Designing a minibinder against an ArsR family regulator

A tyrosine on a helix is the most distinctive residue of this site, offering both an aromatic ring to lean on and a hydroxyl for hydrogen bonding. It belongs to the target, an ArsR family transcriptional regulator from Bacillota.

Target sequence: MEERSPEAVRGAVVQTAKALSDPARVQMLELIAHGRACCNLPTEPDTPDGVCVCELQEQLGLGQSLVSYHVRVLKEAGLVREAHRGRWTYYLLDVSGLAALRAFTQELAPVESQGLIKQDPTF

Starting minibinder, 89 residues: PSSHLSKEEQHEIFKEIVMKLLPDLDEDEAHDLATFFVEVMESGIDLDDKEEVVDKLHDYAKILLGSDVSEDEFEDVFDEFMDLLRRNQ

Structure prediction before any mutation:
Amino acid sequence: MEERSPEAVRGAVVQTAKALSDPARVQMLELIAHGRACCNLPTEPDTPDGVCVCELQEQLGLGQSLVSYHVRVLKEAGLVREAHRGRWTYYLLDVSGLAALRAFTQELAPVESQGLIKQDPTF
Amino acid sequence: PSSHLSKEEQHEIFKEIVMKLLPDLDEDEAHDLATFFVEVMESGIDLDDKEEVVDKLHDYAKILLGSDVSEDEFEDVFDEFMDLLRRNQ
């Protein structure tokens, strides 16, 4: 099956790595993962725990088109998802998008709950 | 690098170069590309890193247009813009 082939798994890892290959996107993902607590953003009962484009613009000091581009790259990589309230779109971390990268790193350098990684300098 | 060109002048110059070198684009599309490009310049990107700037332009153009576009044409657009920018330093 295409989802289980070694080639498909490597493709997902590469896609995730490409999405994270820009410092602005790494910072953006950190802000999104922090949610409304990021930079003391307003919290209200019906607001999703996510960050909108205008808030990302303000926090990153970037223009709207560039922020929208970066968010789209993250969304297409499956790292963020949207939540809509009225005419506002909020972006939230999609942890499922990290699964391939997490599994990849775990296979190369296992981290057990009690054990240490038992290897020399990584290969 | 825009000591003699305002943000608005850079936008107009870039838009004009796009319309000249990519004549299949309409003015609204060229305008949107110019807006994106000025934002990339304002982000503090190293303009000597041509490959990175052209890659962003090419990626954004594919998003904007929904179709294939040639990266070579964006290299030409960037080169022509940088030539004009350097003459205005």

Every structure and binding outcome here is computed, not measured.

In the starting model, that tyrosine, target Y69, meets F36 from binder helix 2 and D59, Y60 and I63 from binder helix 3. Binder E39 hydrogen bonds to the backbone of target S65 and L66, and binder K56 forms a salt bridge with target D22. Mutations are all in the binder, and each variant is compared with the parent sequence, the best design so far.

If F36L/S43G/I63Y were the only difference from the parent sequence, would binding remain the same?

Result: No, it is predicted to decrease. Binder F36 lies against target S65, L66 and Y69, whereas leucine reaches only L66. Binder Y63 keeps the isoleucine's partners, and G43 grazes target P23. The binder shifts, and its E39 loses the hydrogen bond to target S65. No single mutation can be blamed, and none is kept.

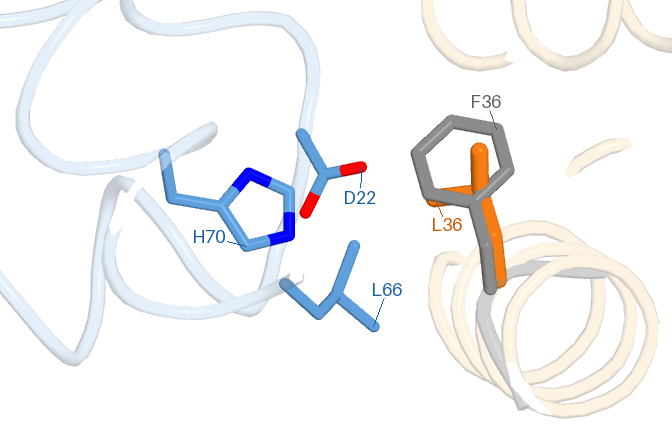
F36L near target D22, L66 and H70, with the old binder laid onto the new pose, the old side chain gray, the new one orange and target residues blue. Only one of the repeated predictions is pictured each time, with dashes for its possible hydrogen bonds; the text counts only contacts that most of the models share.

Would ordering F36Y give me a better binder than I have now?

Result: No, a far worse one is predicted. Tyrosine adds only a hydroxyl to the ring that touches target S65, L66 and Y69, yet the binder can no longer be placed reliably. The spot may lack room or a partner for that polar group.

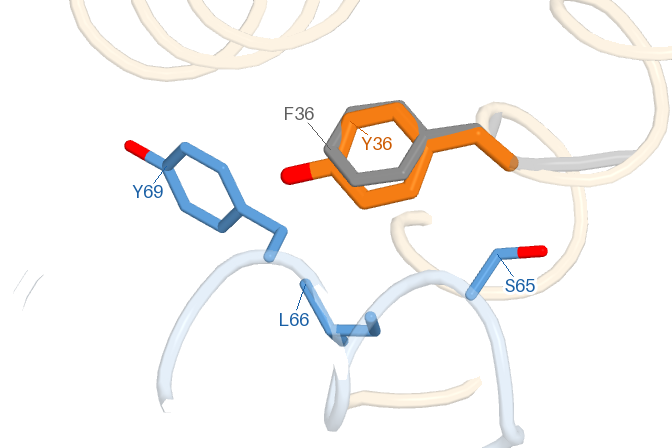
F36Y laid onto the earlier pose, beside target S65, L66 and Y69.

Does E39P/S43N weaken or strengthen binding to the target?

Result: It greatly weakens predicted binding, leaving no trustworthy model of the complex. Proline cannot replace the glutamate's hydrogen bonds to the target backbone and may distort helix 2. Asparagine also adds bulk where binder S43 skims target L62 and L66, so either mutation could contribute.

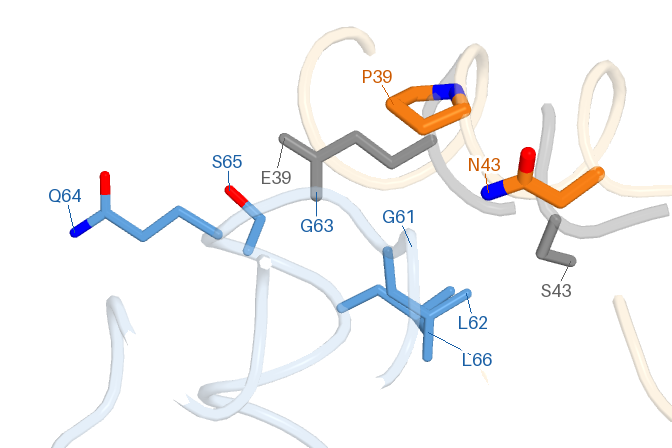
E39P/S43N overlaid on the earlier pose, along target G61 through L66.

Would you expect F36I to destabilise the binder–target complex?

Result: Yes, severe destabilisation is predicted, and the binder's position becomes uncertain. Isoleucine is hydrophobic too, but its short, branched shape probably cannot span target S65, L66 and Y69 as the flat ring does.

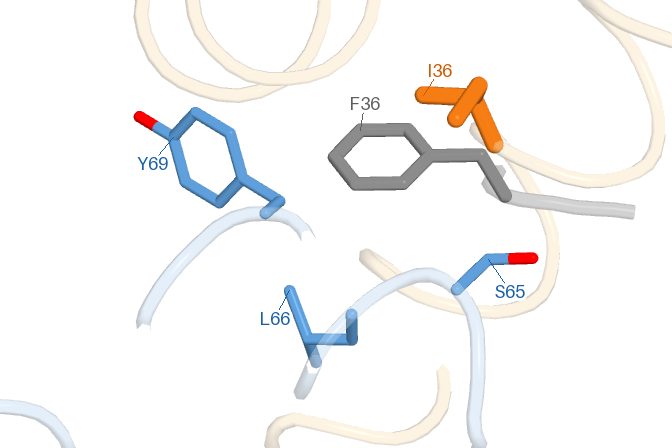
F36I set on the earlier pose, with target S65, L66 and Y69.

What's the binding outcome of E39N?

Result: A large predicted reduction, with no dependable docking. Binder E39 bonds to target S65 and L66 near the start of a helix, where exposed backbone NH groups welcome a negative charge. A neutral amide is probably a poor substitute.

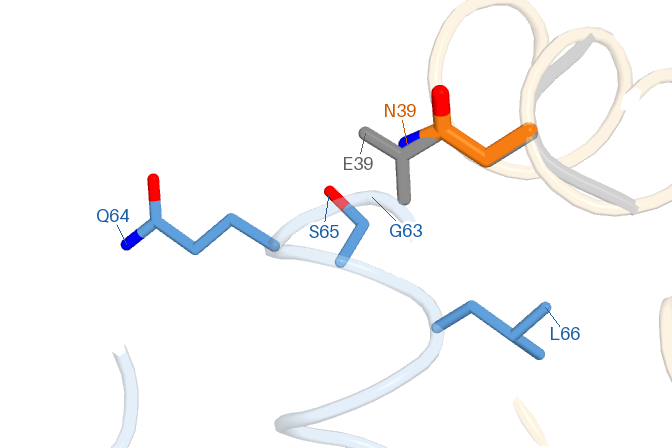
E39N laid onto the earlier pose, near target G63, Q64, S65 and L66.

If the F36N/E39M/Y60D variant were made, would it lose grip on the target?

Result: Yes, its modelled grip loosens sharply. Two aromatic rings that touch target Y69 become small polar groups, and the acid that bonds to the target backbone becomes hydrophobic. No clear arrangement emerges, and the effects cannot be separated.

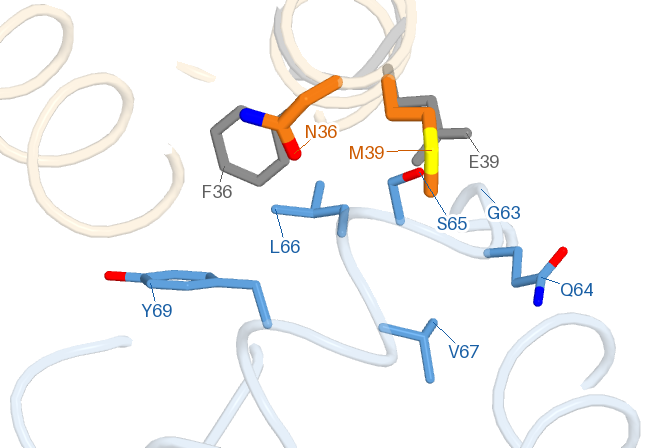
E39M and F36N overlaid on the earlier pose, with target G63 through V67 and Y69.

If F36I/E39S were the only difference from the parent sequence, would binding remain the same?

Result: No, it is predicted to fall steeply, and the binder finds no convincing placement. F36I is already damaging alone. Serine does not rescue it, and is probably too short and uncharged to stand in for binder E39.

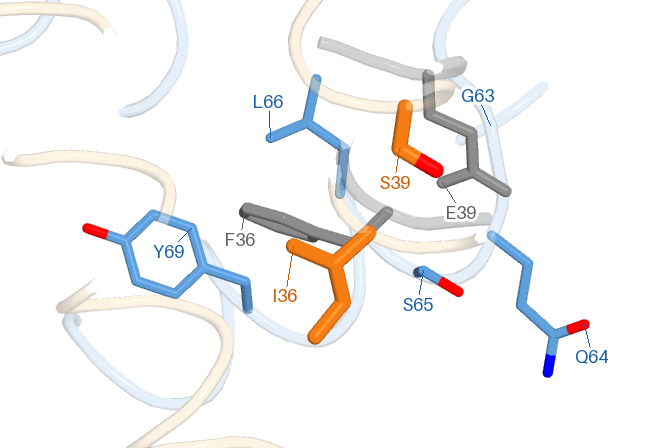
F36I/E39S set on the earlier pose, beside target G63 through L66 and Y69.

Would ordering E39A give me a better binder?

Result: No, the prediction is a much worse binder with no reliable pose. Alanine suits a helix but has no side-chain group to hydrogen bond with target S65 and L66. This points to the lost carboxylate as the likely cause.

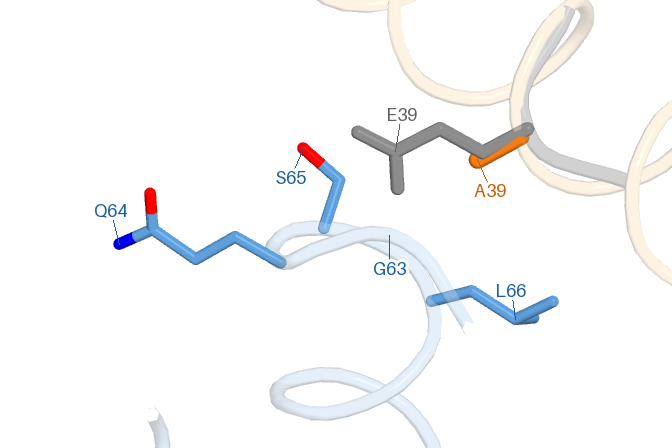
E39A laid onto the earlier pose, near target G63 through L66.

Does I63G weaken or strengthen binding?

Result: Neither; predicted binding is about steady. Binder I63 rests against target Y69 and R72, while glycine only brushes R72, so this packing appears dispensable. The parent sequence is still the starting design.

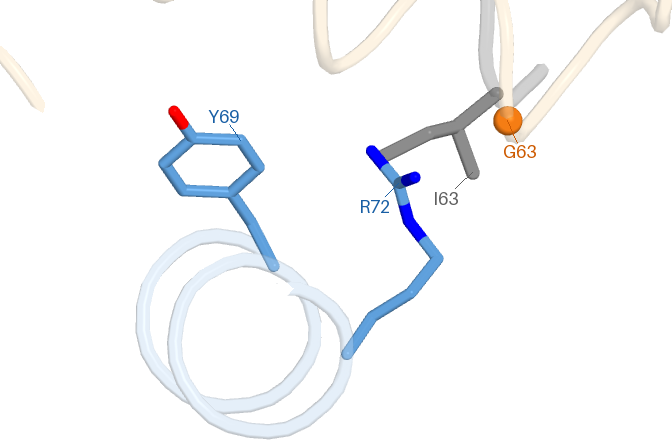
I63G beside target Y69 and R72.

Would you expect E52Q/Y60L to destabilise the complex?

Result: Yes, it is predicted to be much less stable, with no well-defined docking. E52Q removes a binder negative charge near target D22, which should ease repulsion, while Y60L removes a ring that touches target Y69. Losing the ring is the likelier cause, though neither mutation is tried alone.

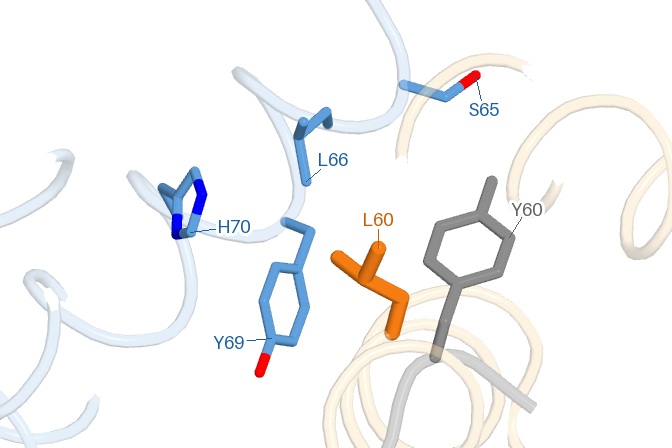
Y60L overlaid on the earlier pose, with target S65, L66, Y69 and H70.

What's the binding outcome of S43N/K56E/I63F?

Result: A large computed reduction, and the binder cannot be confidently placed. K56E turns the salt-bridge partner of target D22 into a like charge. The other mutations add bulk near target L62 and L66 and near target Y69 and R72, so the cost may be shared.

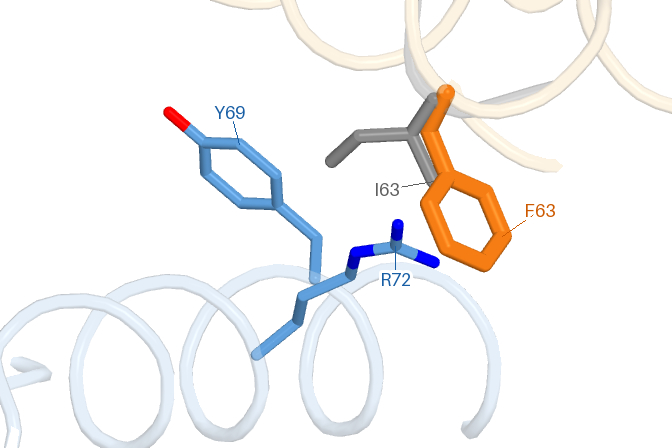
I63F set on the earlier pose, next to target Y69 and R72.

If the S43A variant were made, would it lose grip on the target?

Result: No, its grip is predicted to tighten. Like serine, alanine makes only glancing contact with target L62 and L66, but binder L64 now settles against target Y69 and R72. Alanine may steady helix 2 or subtly adjust the fit; its own contacts do not explain the gain. S43A joins the parent sequence.

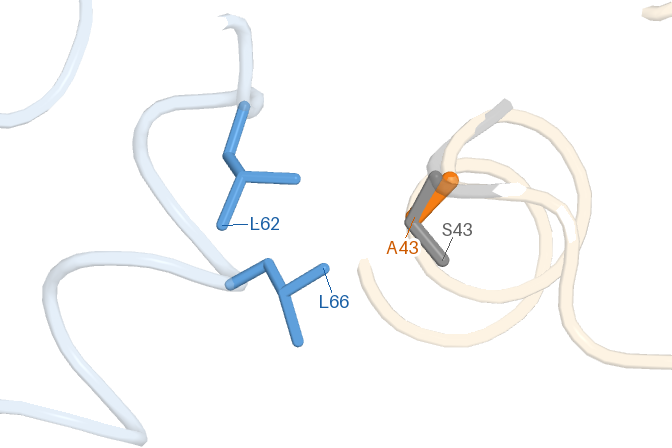
S43A near target L62 and L66.

If A43N were the only difference from the new parent sequence, would binding remain the same?

Result: No, a large decrease is predicted. Asparagine presses against target L62 and L66, which alanine hardly reaches. The added contact is probably costly because it puts a polar amide against two hydrophobic side chains.

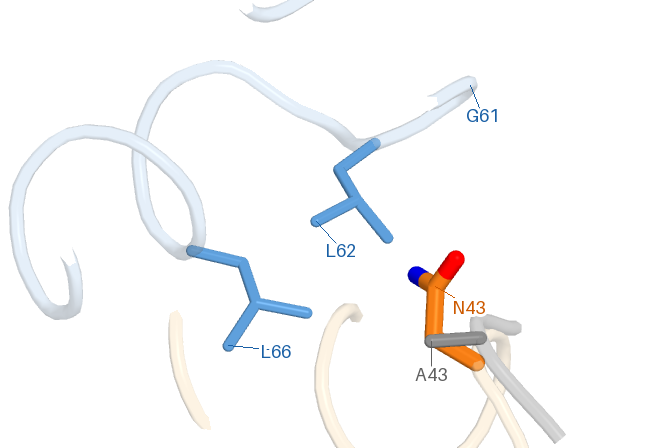
A43N beside target G61, L62 and L66.

Would ordering A43M/L64I give me a better binder than I have now?

Result: No, a far worse binder is expected. Binder M43 leans on target L62 and L66, and binder I64 retains contact with target Y69 and R72. The contacts offer no clear explanation. Crowding at position 43 would fit the asparagine result, but altered branching at position 64 could also matter.

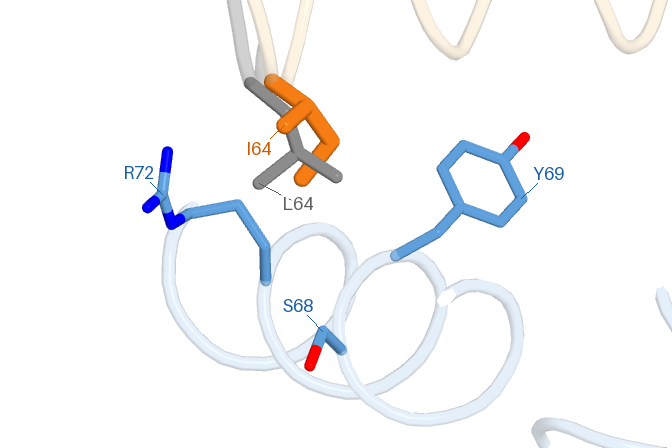
L64I with target S68, Y69 and R72.

Does D59F/L64Y weaken or strengthen binding?

Result: It weakens predicted binding greatly. Binder F59 touches target Y69, R72 and V73, and binder Y64 hydrogen bonds to the backbone of target S68. However, target Y69 loses its hydrogen bond from binder position 59 and its packing with positions 60 and 64. The two new rings may disrupt the fit around it.

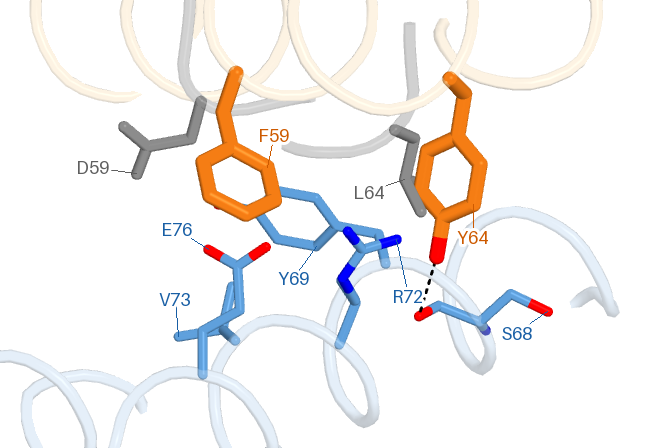
D59F/L64Y among target S68, Y69, R72, V73 and E76.

Would you expect E39D/I63V/Q89N to destabilise the complex?

Result: Yes, the modelled complex is less stable. Binder D39 keeps the backbone hydrogen bonds but gives up packing against target S65. Binder V63 still touches target R72, without the backbone hydrogen bond that I63 makes to it in the parent sequence. Position 89, in a binder loop, has no lasting target contact. Either lost interaction could matter, and the variant is dropped.

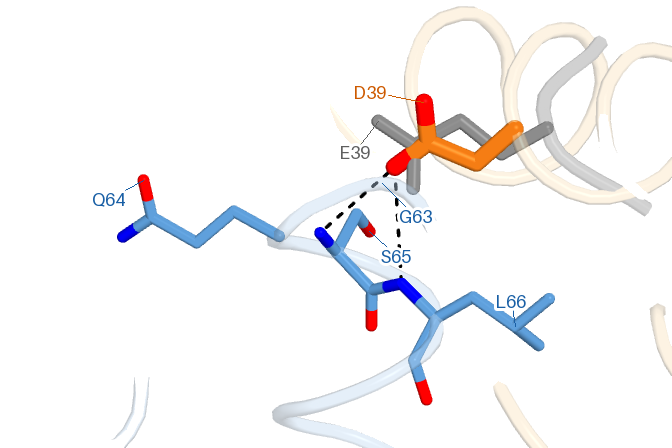
E39D near target G63, Q64, S65 and L66.

What's the binding outcome of E39D/L64M/L84A?

Result: A predicted improvement. Binder D39 again holds the backbone of target S65 and L66, while flexible M64 reaches target S68 as well as Y69 and R72. Position 84, in binder helix 4, makes no consistent target contact. Methionine's reach is a plausible reason, but it is not isolated. All three mutations enter the parent sequence.

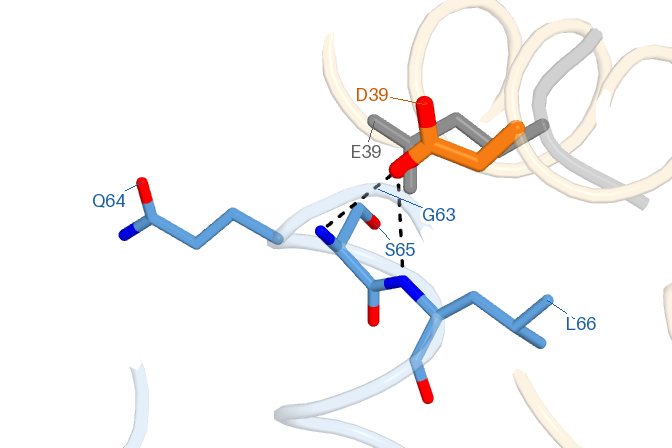
E39D alongside target G63 through L66.

If the A43S/D59G variant were made, would it lose grip on the target?

Result: No, its computed grip tightens. The restored serine still just grazes target L62 and L66, and glycine gives up the hydrogen bond and most of the contact with target Y69. The contacts do not explain the gain. Since alanine was earlier preferred at position 43, removing binder D59 may be what helps, although the background has changed. Both mutations are kept.

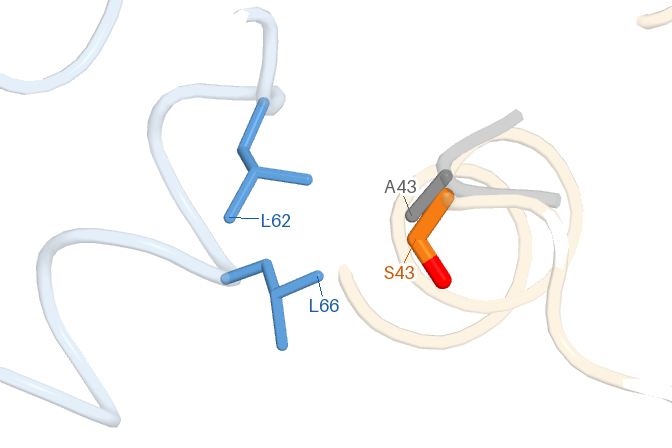
A43S near target L62 and L66.

This last variant is the best overall, with a confidently modelled interface and far better predicted binding than the start. Its net mutations are E39D/D59G/L64M/L84A.

Final sequence: PSSHLSKEEQHEIFKEIVMKLLPDLDEDEAHDLATFFVDVMESGIDLDDKEEVVDKLHGYAKIMLGSDVSEDEFEDVFDEFMDALRRNQ

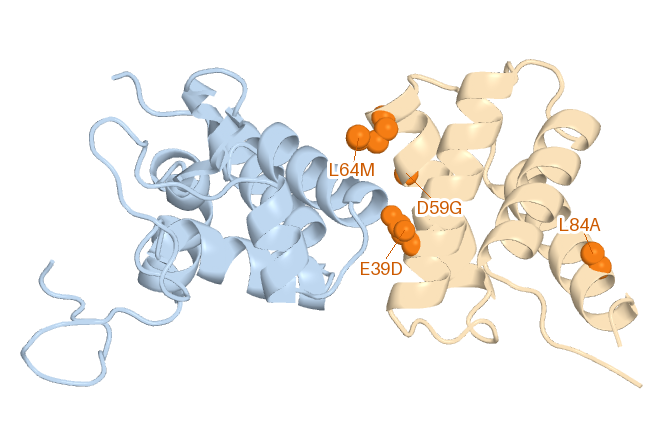
The final complex, with the target pale blue, the binder pale orange and side chains that differ from the start as orange spheres.

The predictions favor a binder that surrounds target Y69 with aromatic and hydrophobic side chains and offers an acid to the backbone of target S65 and L66. On binder helix 2, that means phenylalanine at 36, where even tyrosine or isoleucine is very costly, and glutamate or aspartate at 39, where neutral replacements fare badly. Position 43 does best small, as alanine or serine.

On binder helix 3, the favored design has Y60 against target Y69, methionine at 64 across target S68, Y69 and R72, and K56 paired with target D22, though these positions are only ever changed alongside others. The side chains at binder positions 59 and 63 appear dispensable. The predictions argue against bulk at 43, paired aromatic rings at 59 and 64, and assuming that more contact means a better binder.